The site on this bacterial GIY-YIG nuclease family protein poses a problem of mixed chemistry. Its strands present aromatic and aliphatic side chains and exposed backbone, with arginines and acidic residues close by. A binder has to cover the nonpolar surface without stripping water from polar groups and leaving them unpartnered.

Target sequence: MAWVYILRCADGSYYVGSTRNLAARVDQHNAGSGATYTRTRRPVELVFFEETDSIAEAYAWEKRIQGWSRVKREALIRRDFEGLKGLGKHRVEPG

Starting nanobody (VHH): QVQLQESGGGLVQAGGSLRLSCAASGNISGLDNMGWYRQAPGKEREFVAAINGRGSTVYADSVKGRFTISRDNAKNTVYLQMNSLKPEDTAVYYCASLSRNYWGQGTQVTVSS

In silico complex, binder last:
Amino acid sequence: MAWVYILRCADGSYYVGSTRNLAARVDQHNAGSGATYTRTRRPVELVFFEETDSIAEAYAWEKRIQGWSRVKREALIRRDFEGLKGLGKHRVEPG
Amino acid sequence: QVQLQESGGGLVQAGGSLRLSCAASGNISGLDNMGWYRQAPGKEREFVAAINGRGSTVYADSVKGRFTISRDNAKNTVYLQMNSLKPEDTAVYYCASLSRNYWGQGTQVTVSS
Repeated sequence: MAWVYILRCADGSYYVGSTRNLAARVDQHNAGSGATYTRTRRPVELVFFEETDSIAEAYAWEKRIQGWSRVKREALIRRDFEGLKGLGKHRVEPG
Repeated sequence: QVQLQESGGGLVQAGGSLRLSCAASGNISGLDNMGWYRQAPGKEREFVAAINGRGSTVYADSVKGRFTISRDNAKNTVYLQMNSLKPEDTAVYYCASLSRNYWGQGTQVTVSS
């Protein structure tokens, strides 16, 4: 089992990652040993997570989401999949 | 708008059990990522458990095997079943809509030795 996830950082930015042990990884981020980006932006909060069958699948999702705009990542966090369908055409709401 | 109301806290002896409830009101759906955090006096708030819109769950290592998060979407309610409680579990427990950054006011859990 593996996870793709999004953290909300203290400065309001988002970090996207993948892992085999989500709770331990979040603890690593808050301890300052997770990633350079999150180390200076602690505390971080887990705001999105989805289980995948393999770490390869989680990593593929991580890379895909990392290429998304902030608006699109926020839509995913809120689980507003209708908004995501509309991103190639304008969404009803940007947030 | 979402309002979250925790209940079920109290005083319990070590080894005992409590079930916390988090009733959500307003425009919330079973798709929201929900979680429980806790904060003991003088400590930073820490993650306890989360459940996503598909029902997948994640637990902090310190509670894994003892706590269970669940949801009842018909009632817009999230639960935290806490078993084998330890004095170290003493804290104010907060329910959160992780996806929307809404937080309840907290419920006190006190575990006596």

All structures and outcomes here are computed, not measured: each complex is predicted and then scored at its interface. Numbering is sequential along each chain and follows no antibody scheme.

In the starting model, the binder's CDR1 loop meets target V47 and R79, CDR2 lies over target W3, L22, A23 and F49, and CDR3 reaches target R8 and I77. Each design is built on, and compared with, the best so far, called the reference.

## Design 1: S56Y and L98F

With S56Y in CDR2 and L98F in CDR3, the design scores far below the starting nanobody. Originally, binder S56 rests against target W3, and L98 only grazes target R8, L46 and V47. The variant cannot be placed reliably, so crowding by the new rings is just a possibility.

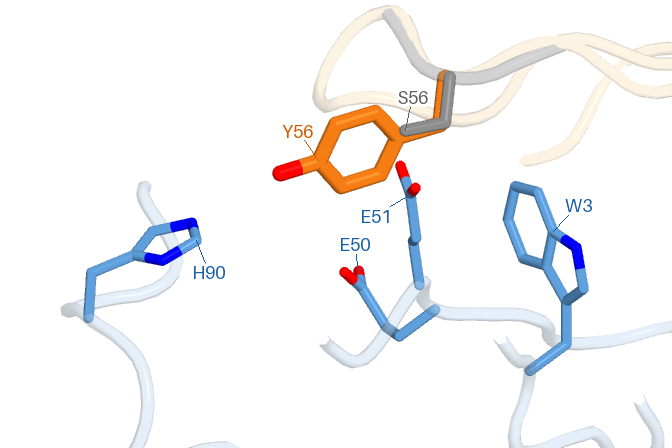
S56Y, with the old side chain in gray, the new one in orange, and target W3, E50, E51 and H90 in blue. Here and below, any dashes link polar atoms that lie close in one sampled model; some don't hold up in repeat predictions, and the text doesn't count them.

## Design 2: L98F and S99K

Pairing L98F with its CDR3 neighbour S99K is inferior by the score. The phenylalanine lies against target V47, which the leucine hardly reached, while position 99 trades target I77 for R78. Setting a lysine beside an arginine may cost more than the added packing returns, and binder L31 also stops packing against target R79.

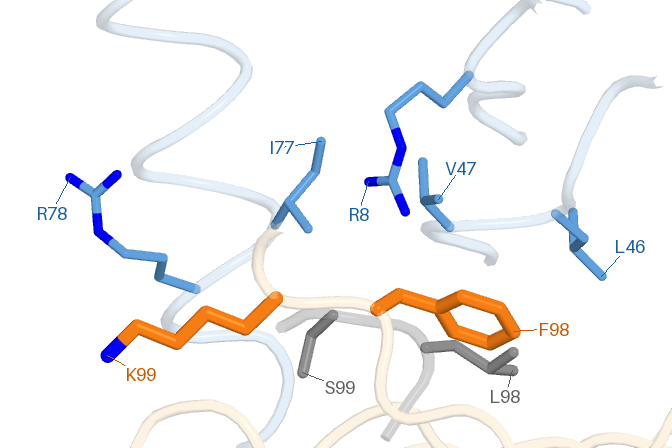
S99K and L98F beside target R8, L46, V47, I77 and R78.

## Design 3: V58A and N101Y

V58A in CDR2 and N101Y in CDR3 together score below the reference, still the starting nanobody. There, binder V58 sits among target W3, L22, A23 and F49, and N101 touches target R8. Alanine would probably underfill that hydrophobic patch, but the new pose is too uncertain to confirm it.

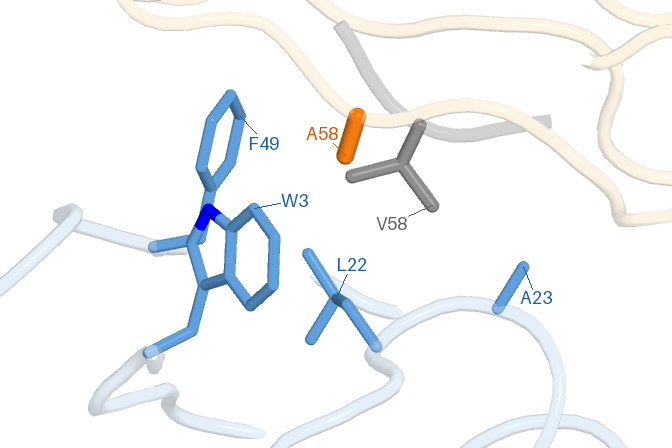
V58A among target W3, L22, A23 and F49.

## Design 4: L31N and N33V

The CDR1 edits L31N and N33V score above the reference. Position 31 stays against target R79, though without its backbone hydrogen bond. Position 33 exchanges a hydrogen bond to the backbone of target V47 for nonpolar contact with V47 and F49.

Valine plausibly suits this greasy stretch of strand better than an amide does, but the edits are not separated, and the backbone of binder L98 also gains a hydrogen bond to target R8. Both edits are carried forward.

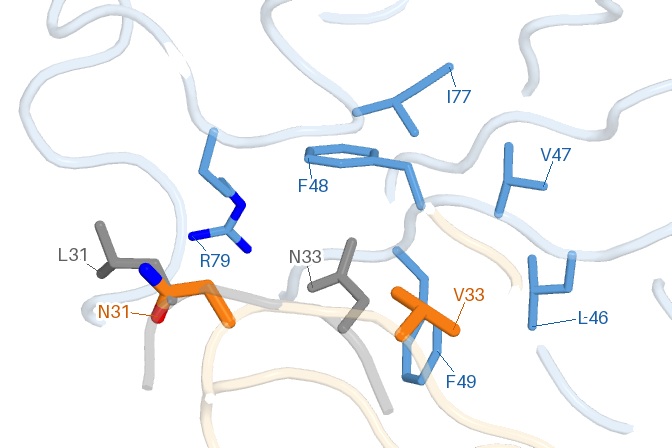
N33V and L31N with target V47, F48, F49 and R79.

## Design 5: R54D and L98I

Adding R54D in CDR2 and L98I in CDR3 leaves the design scoring far below the new reference. Binder R54 had formed a salt bridge with target E50, and L98 had leaned on target V47. No dependable pose emerges, although an aspartate facing that glutamate would be expected to turn attraction into repulsion.

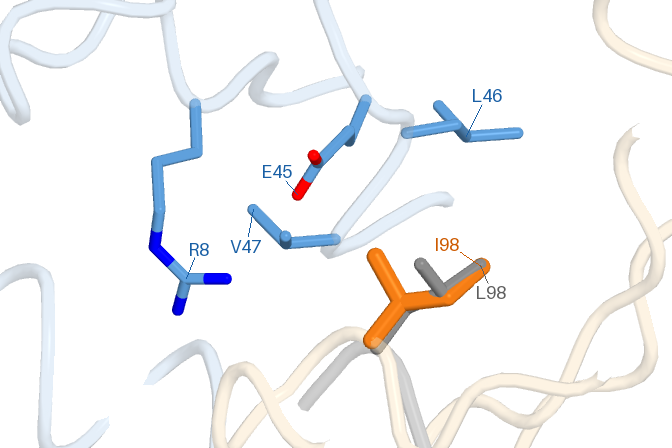
L98I near target R8, E45, L46 and V47.

## Design 6: R54Y and S99N

By the score, R54Y with S99N is markedly inferior. The tyrosine touches target E50 but cannot pair with its charge, while the asparagine keeps contact with target I77 and adds a hydrogen bond to its backbone. Elsewhere, binder V58 and L98 lose their packing against target L46 and V47, respectively. Together these losses may outweigh the new bond.

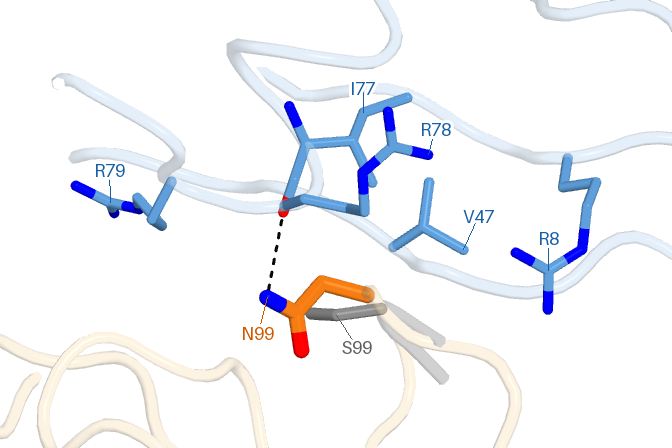
S99N alongside target R8, V47, I77, R78 and R79.

## Design 7: R54S and L98Y

The combination of R54S and L98Y is superior by the score. Serine gives up the salt bridge and only brushes target E50 and R79. Tyrosine keeps the leucine's backbone hydrogen bond to target R8 and its contact with V47, adds packing against target R8, Y14, I77 and R78, and hydrogen-bonds to Y14. A ring with a polar tip seems well matched to this partly nonpolar, partly polar surface.

The pose also shifts, bringing binder V33 onto target F48 and framework F47 onto target A23, while binder S56 leaves target W3. The gain cannot be assigned to either edit alone, and both enter the reference.

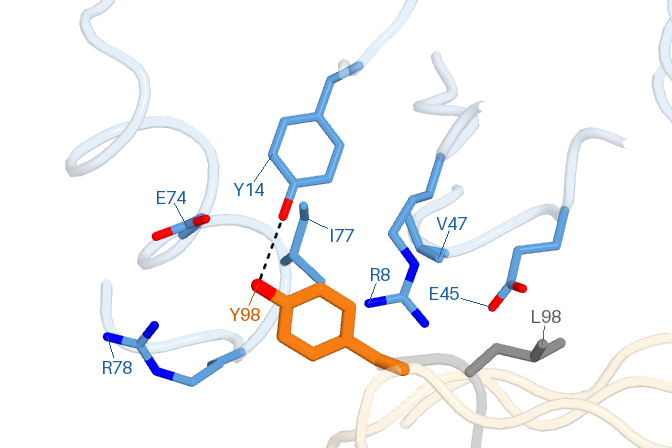
L98Y with target R8, Y14, V47, I77 and R78.

## Design 8: G53Y and S54A

G53Y and S54A, adjacent in CDR2, score far below this reference. The old residues skim target R79, with S54 also near target E50, and neither replacement finds a stable partner. Binder N31, Y37 and F47 lose packing against target R79, E45 and L46, respectively. Replacing a flexible glycine may reshape the loop and unsettle these other contacts.

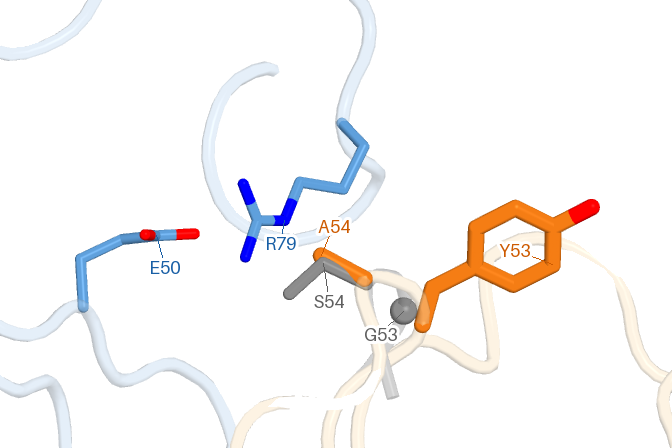
S54A and G53Y near target E50 and R79.

## Design 9: V58L and Y98L

Making V58L along with the reversion Y98L is greatly inferior by the score. In a shifted pose, position 58 keeps target L22 and A23 but swaps W3 for F49. Leucine 98 retains only the backbone hydrogen bond to target R8. Losing the tyrosine's broad footprint is a likely cause, though the larger residue at 58 may contribute.

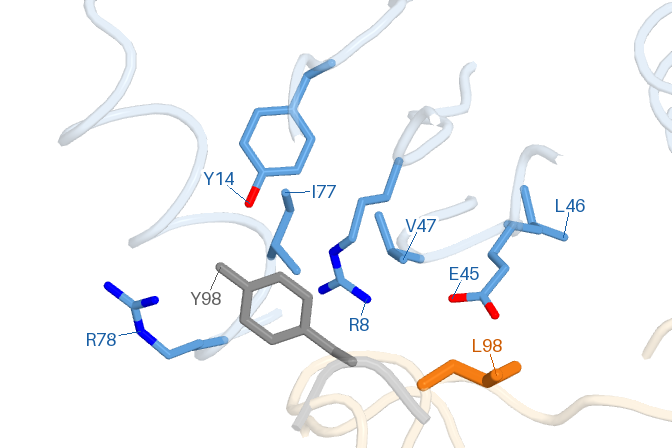
Y98L beside target R8, Y14, V47, I77 and R78.

## Design 10: Y59F and Y98R

A design carrying Y59F in CDR2 and Y98R scores far below the reference. Position 59 scarcely meets target A23 with either ring. Arginine 98 holds the backbone bond to target R8 but none of the tyrosine's packing, and its charge is probably unwelcome near target R8 and R78. A salt bridge gained between binder R45 and target E45 does not compensate.

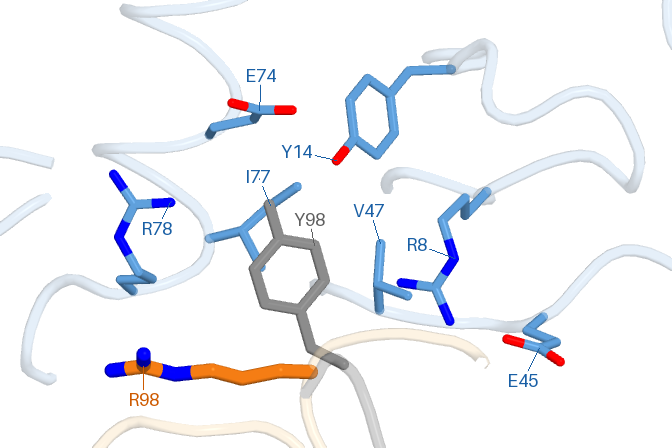
Y98R with target R8, Y14, E45, E74 and R78.

## Design 11: I51K and S97M

I51K in CDR2 plus S97M in CDR3 proves inferior by the score. Position 51 remains at the margin of target F49. The backbone of binder S97 had hydrogen-bonded to target R8, whereas methionine makes no lasting contact, and neighbouring Y98 stops packing against target Y14. The edits may therefore act indirectly, by altering how the loops sit.

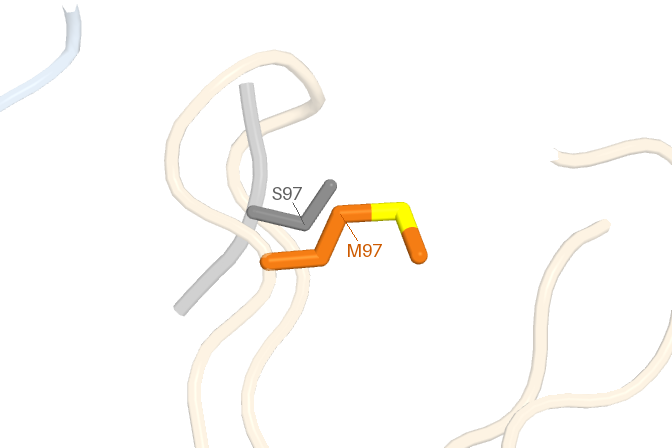
S97M, with no target residue close enough to be drawn.

## Design 12: I51M and V58S

With I51M and V58S, both in CDR2, the binder scores far below the reference. Methionine, like isoleucine, hardly reaches target F49. Serine 58 keeps target L22 but loses W3 and A23, suggesting that a small polar group covers this hydrophobic patch poorly. Binder Y37 also loses its contacts with target E45 and L46.

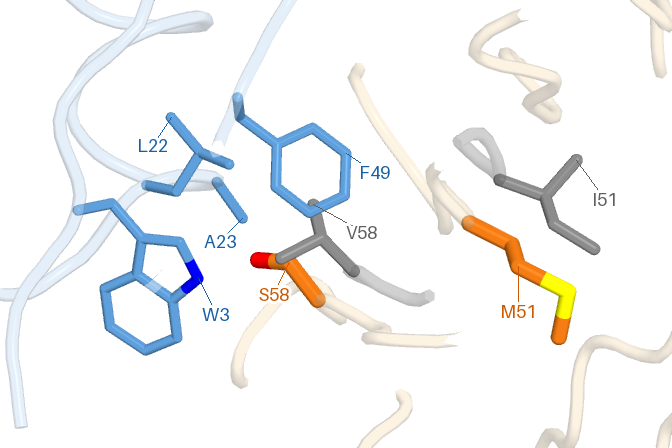
V58S and I51M by target W3, L22, A23 and F49.

## Design 13: N52M and Y98E

N52M in CDR2, combined with Y98E, is far inferior by the score. In the reference, binder N52 lies against target F49 and hydrogen-bonds to its backbone. Methionine lacks the amide for that bond, and glutamate lacks the ring that Y98 sets against target Y14, V47 and I77. Either could matter, but there is no trustworthy pose to inspect.

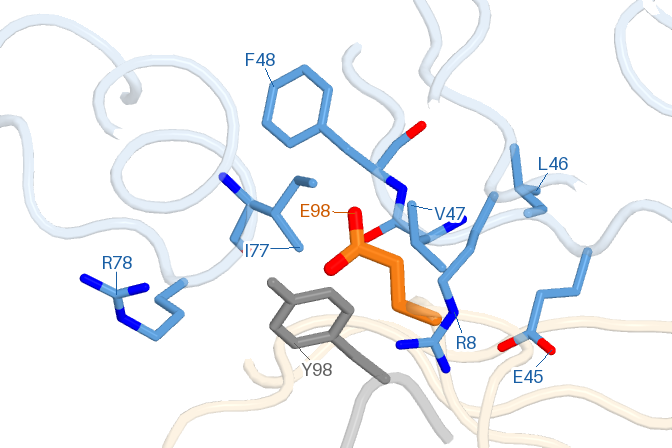
Y98E, with the variant laid onto the earlier design's pose, near target R8, E45, V47, I77 and R78.

## Design 14: N31L and V33I

The reversion N31L, together with V33I, scores far below the reference. Binder N31 had touched target R79 and hydrogen-bonded to the backbone of R78, and leucine maintains neither interaction. Isoleucine meets the same target residues as valine: V47, F48 and F49. That points toward position 31, although the extra bulk at 33 could also explain why binder Y37 loses target E45 and L46.

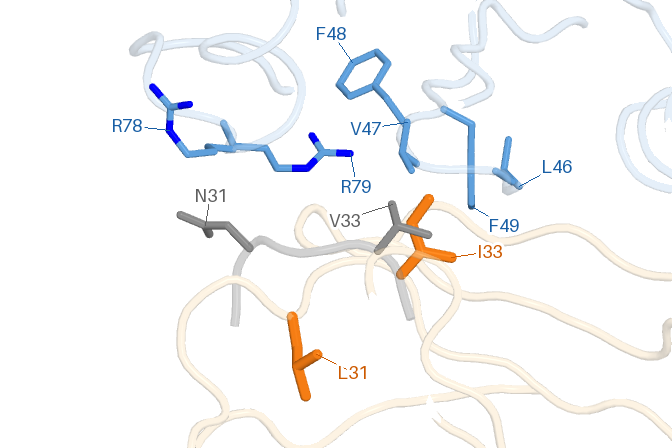
V33I and N31L with target V47, F48, F49, R78 and R79.

## Design 15: S56N and V58K

By the score, the CDR2 pair S56N and V58K is much inferior. Binder S56 had only glancing contact with target F49, while V58 nestled against target W3, L22 and A23. Burying a lysine there would presumably be costly, but the prediction does not settle on a reliable pose.

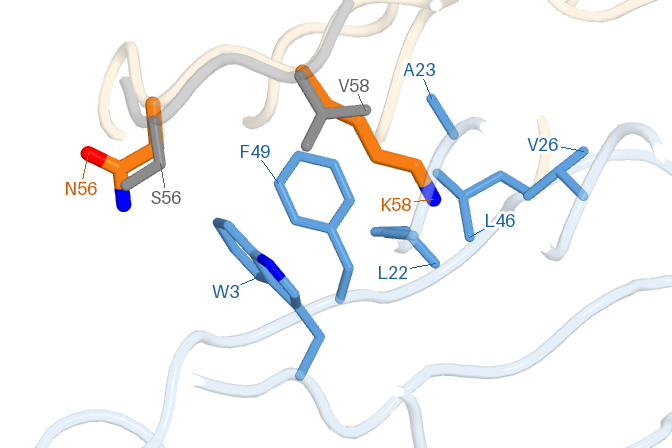
V58K and S56N, with the variant laid onto the earlier design's pose, by target W3, L22, A23 and F49.

## Design 16: V33A and Y98L

Introducing V33A and Y98L gives a design that scores far below the reference. Alanine loses target V47 and F48 and merely grazes F49. As the pose shifts, leucine 98 settles on target L46 and V47, without the tyrosine's reach to target R8, Y14, I77 and R78. Both side chains appear too small to preserve the earlier packing.

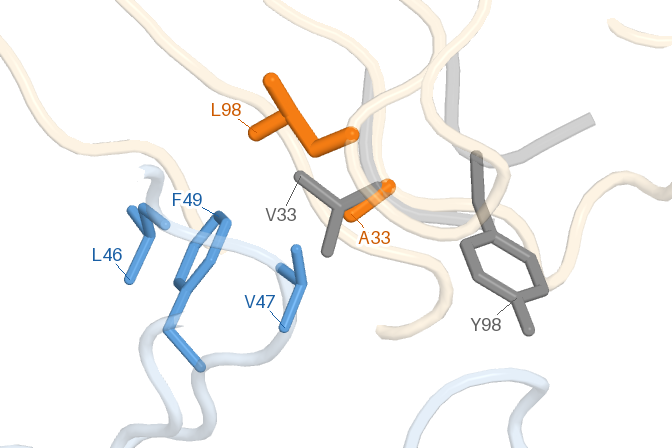
Y98L and V33A, with the old binder laid onto the new pose, beside target L46, V47 and F49.

## Design 17: N31R and Y98K

N31R with Y98K is inferior by the score, and by a wide margin. Arginine 31 still rests on target R79 and hydrogen-bonds to its backbone in place of R78's. Lysine 98 keeps only the contact with target V47, losing the hydrogen bonds to target R8 and Y14, which makes it the likelier source of the drop.

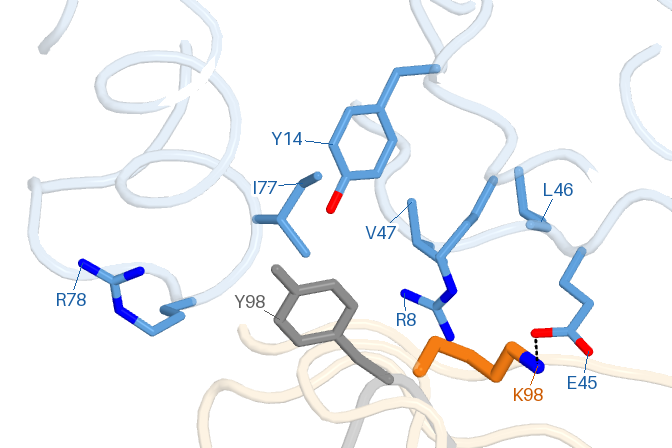
Y98K among target R8, Y14, V47, I77 and R78.

## What this target wants from a binder

The best overall is design 7, which carries L31N, N33V, R54S and L98Y. It scores far above the starting nanobody, and its interface is predicted with confidence.

Final sequence: QVQLQESGGGLVQAGGSLRLSCAASGNISGNDVMGWYRQAPGKEREFVAAINGSGSTVYADSVKGRFTISRDNAKNTVYLQMNSLKPEDTAVYYCASYSRNYWGQGTQVTVSS

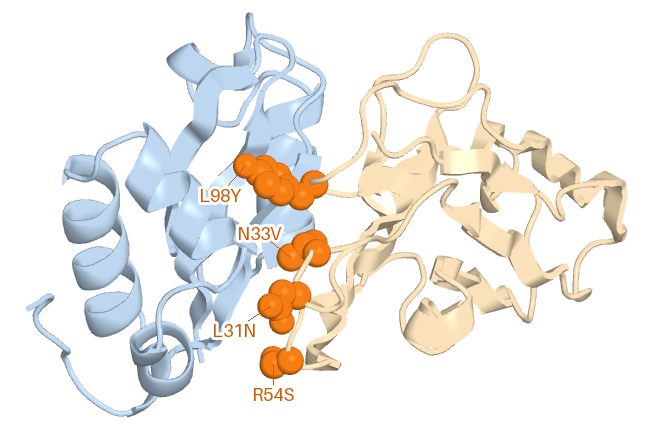
The whole final complex, with the target in pale blue, the binder in pale orange and the side chains that differ from the start as orange spheres.

Because the edits come in pairs, preferences at single positions are inferences. The predictions most consistently favor tyrosine at binder position 98, where it spans target R8, V47, I77 and R78 and hydrogen-bonds to Y14. They favor compact hydrophobic residues at two other places: valine 33 over target V47 to F49, and valine 58 against target W3, L22 and A23. Designs with either smaller or larger replacements score lower.

Around this core, the models favor amides that engage the target's backbone, with binder N31 at target R78 and binder N52 at target F49. The framework also takes part, through Y37 against target E45 and L46, and F47 against target A23, V26 and L46. A small serine is acceptable at binder position 54, at least alongside Y98.

The predictions argue against leucine or a charged residue at binder position 98, polar or charged residues at 58, and added bulk at 53 or 97. Here, a new hydrogen bond or salt bridge seldom makes up for lost packing in the core.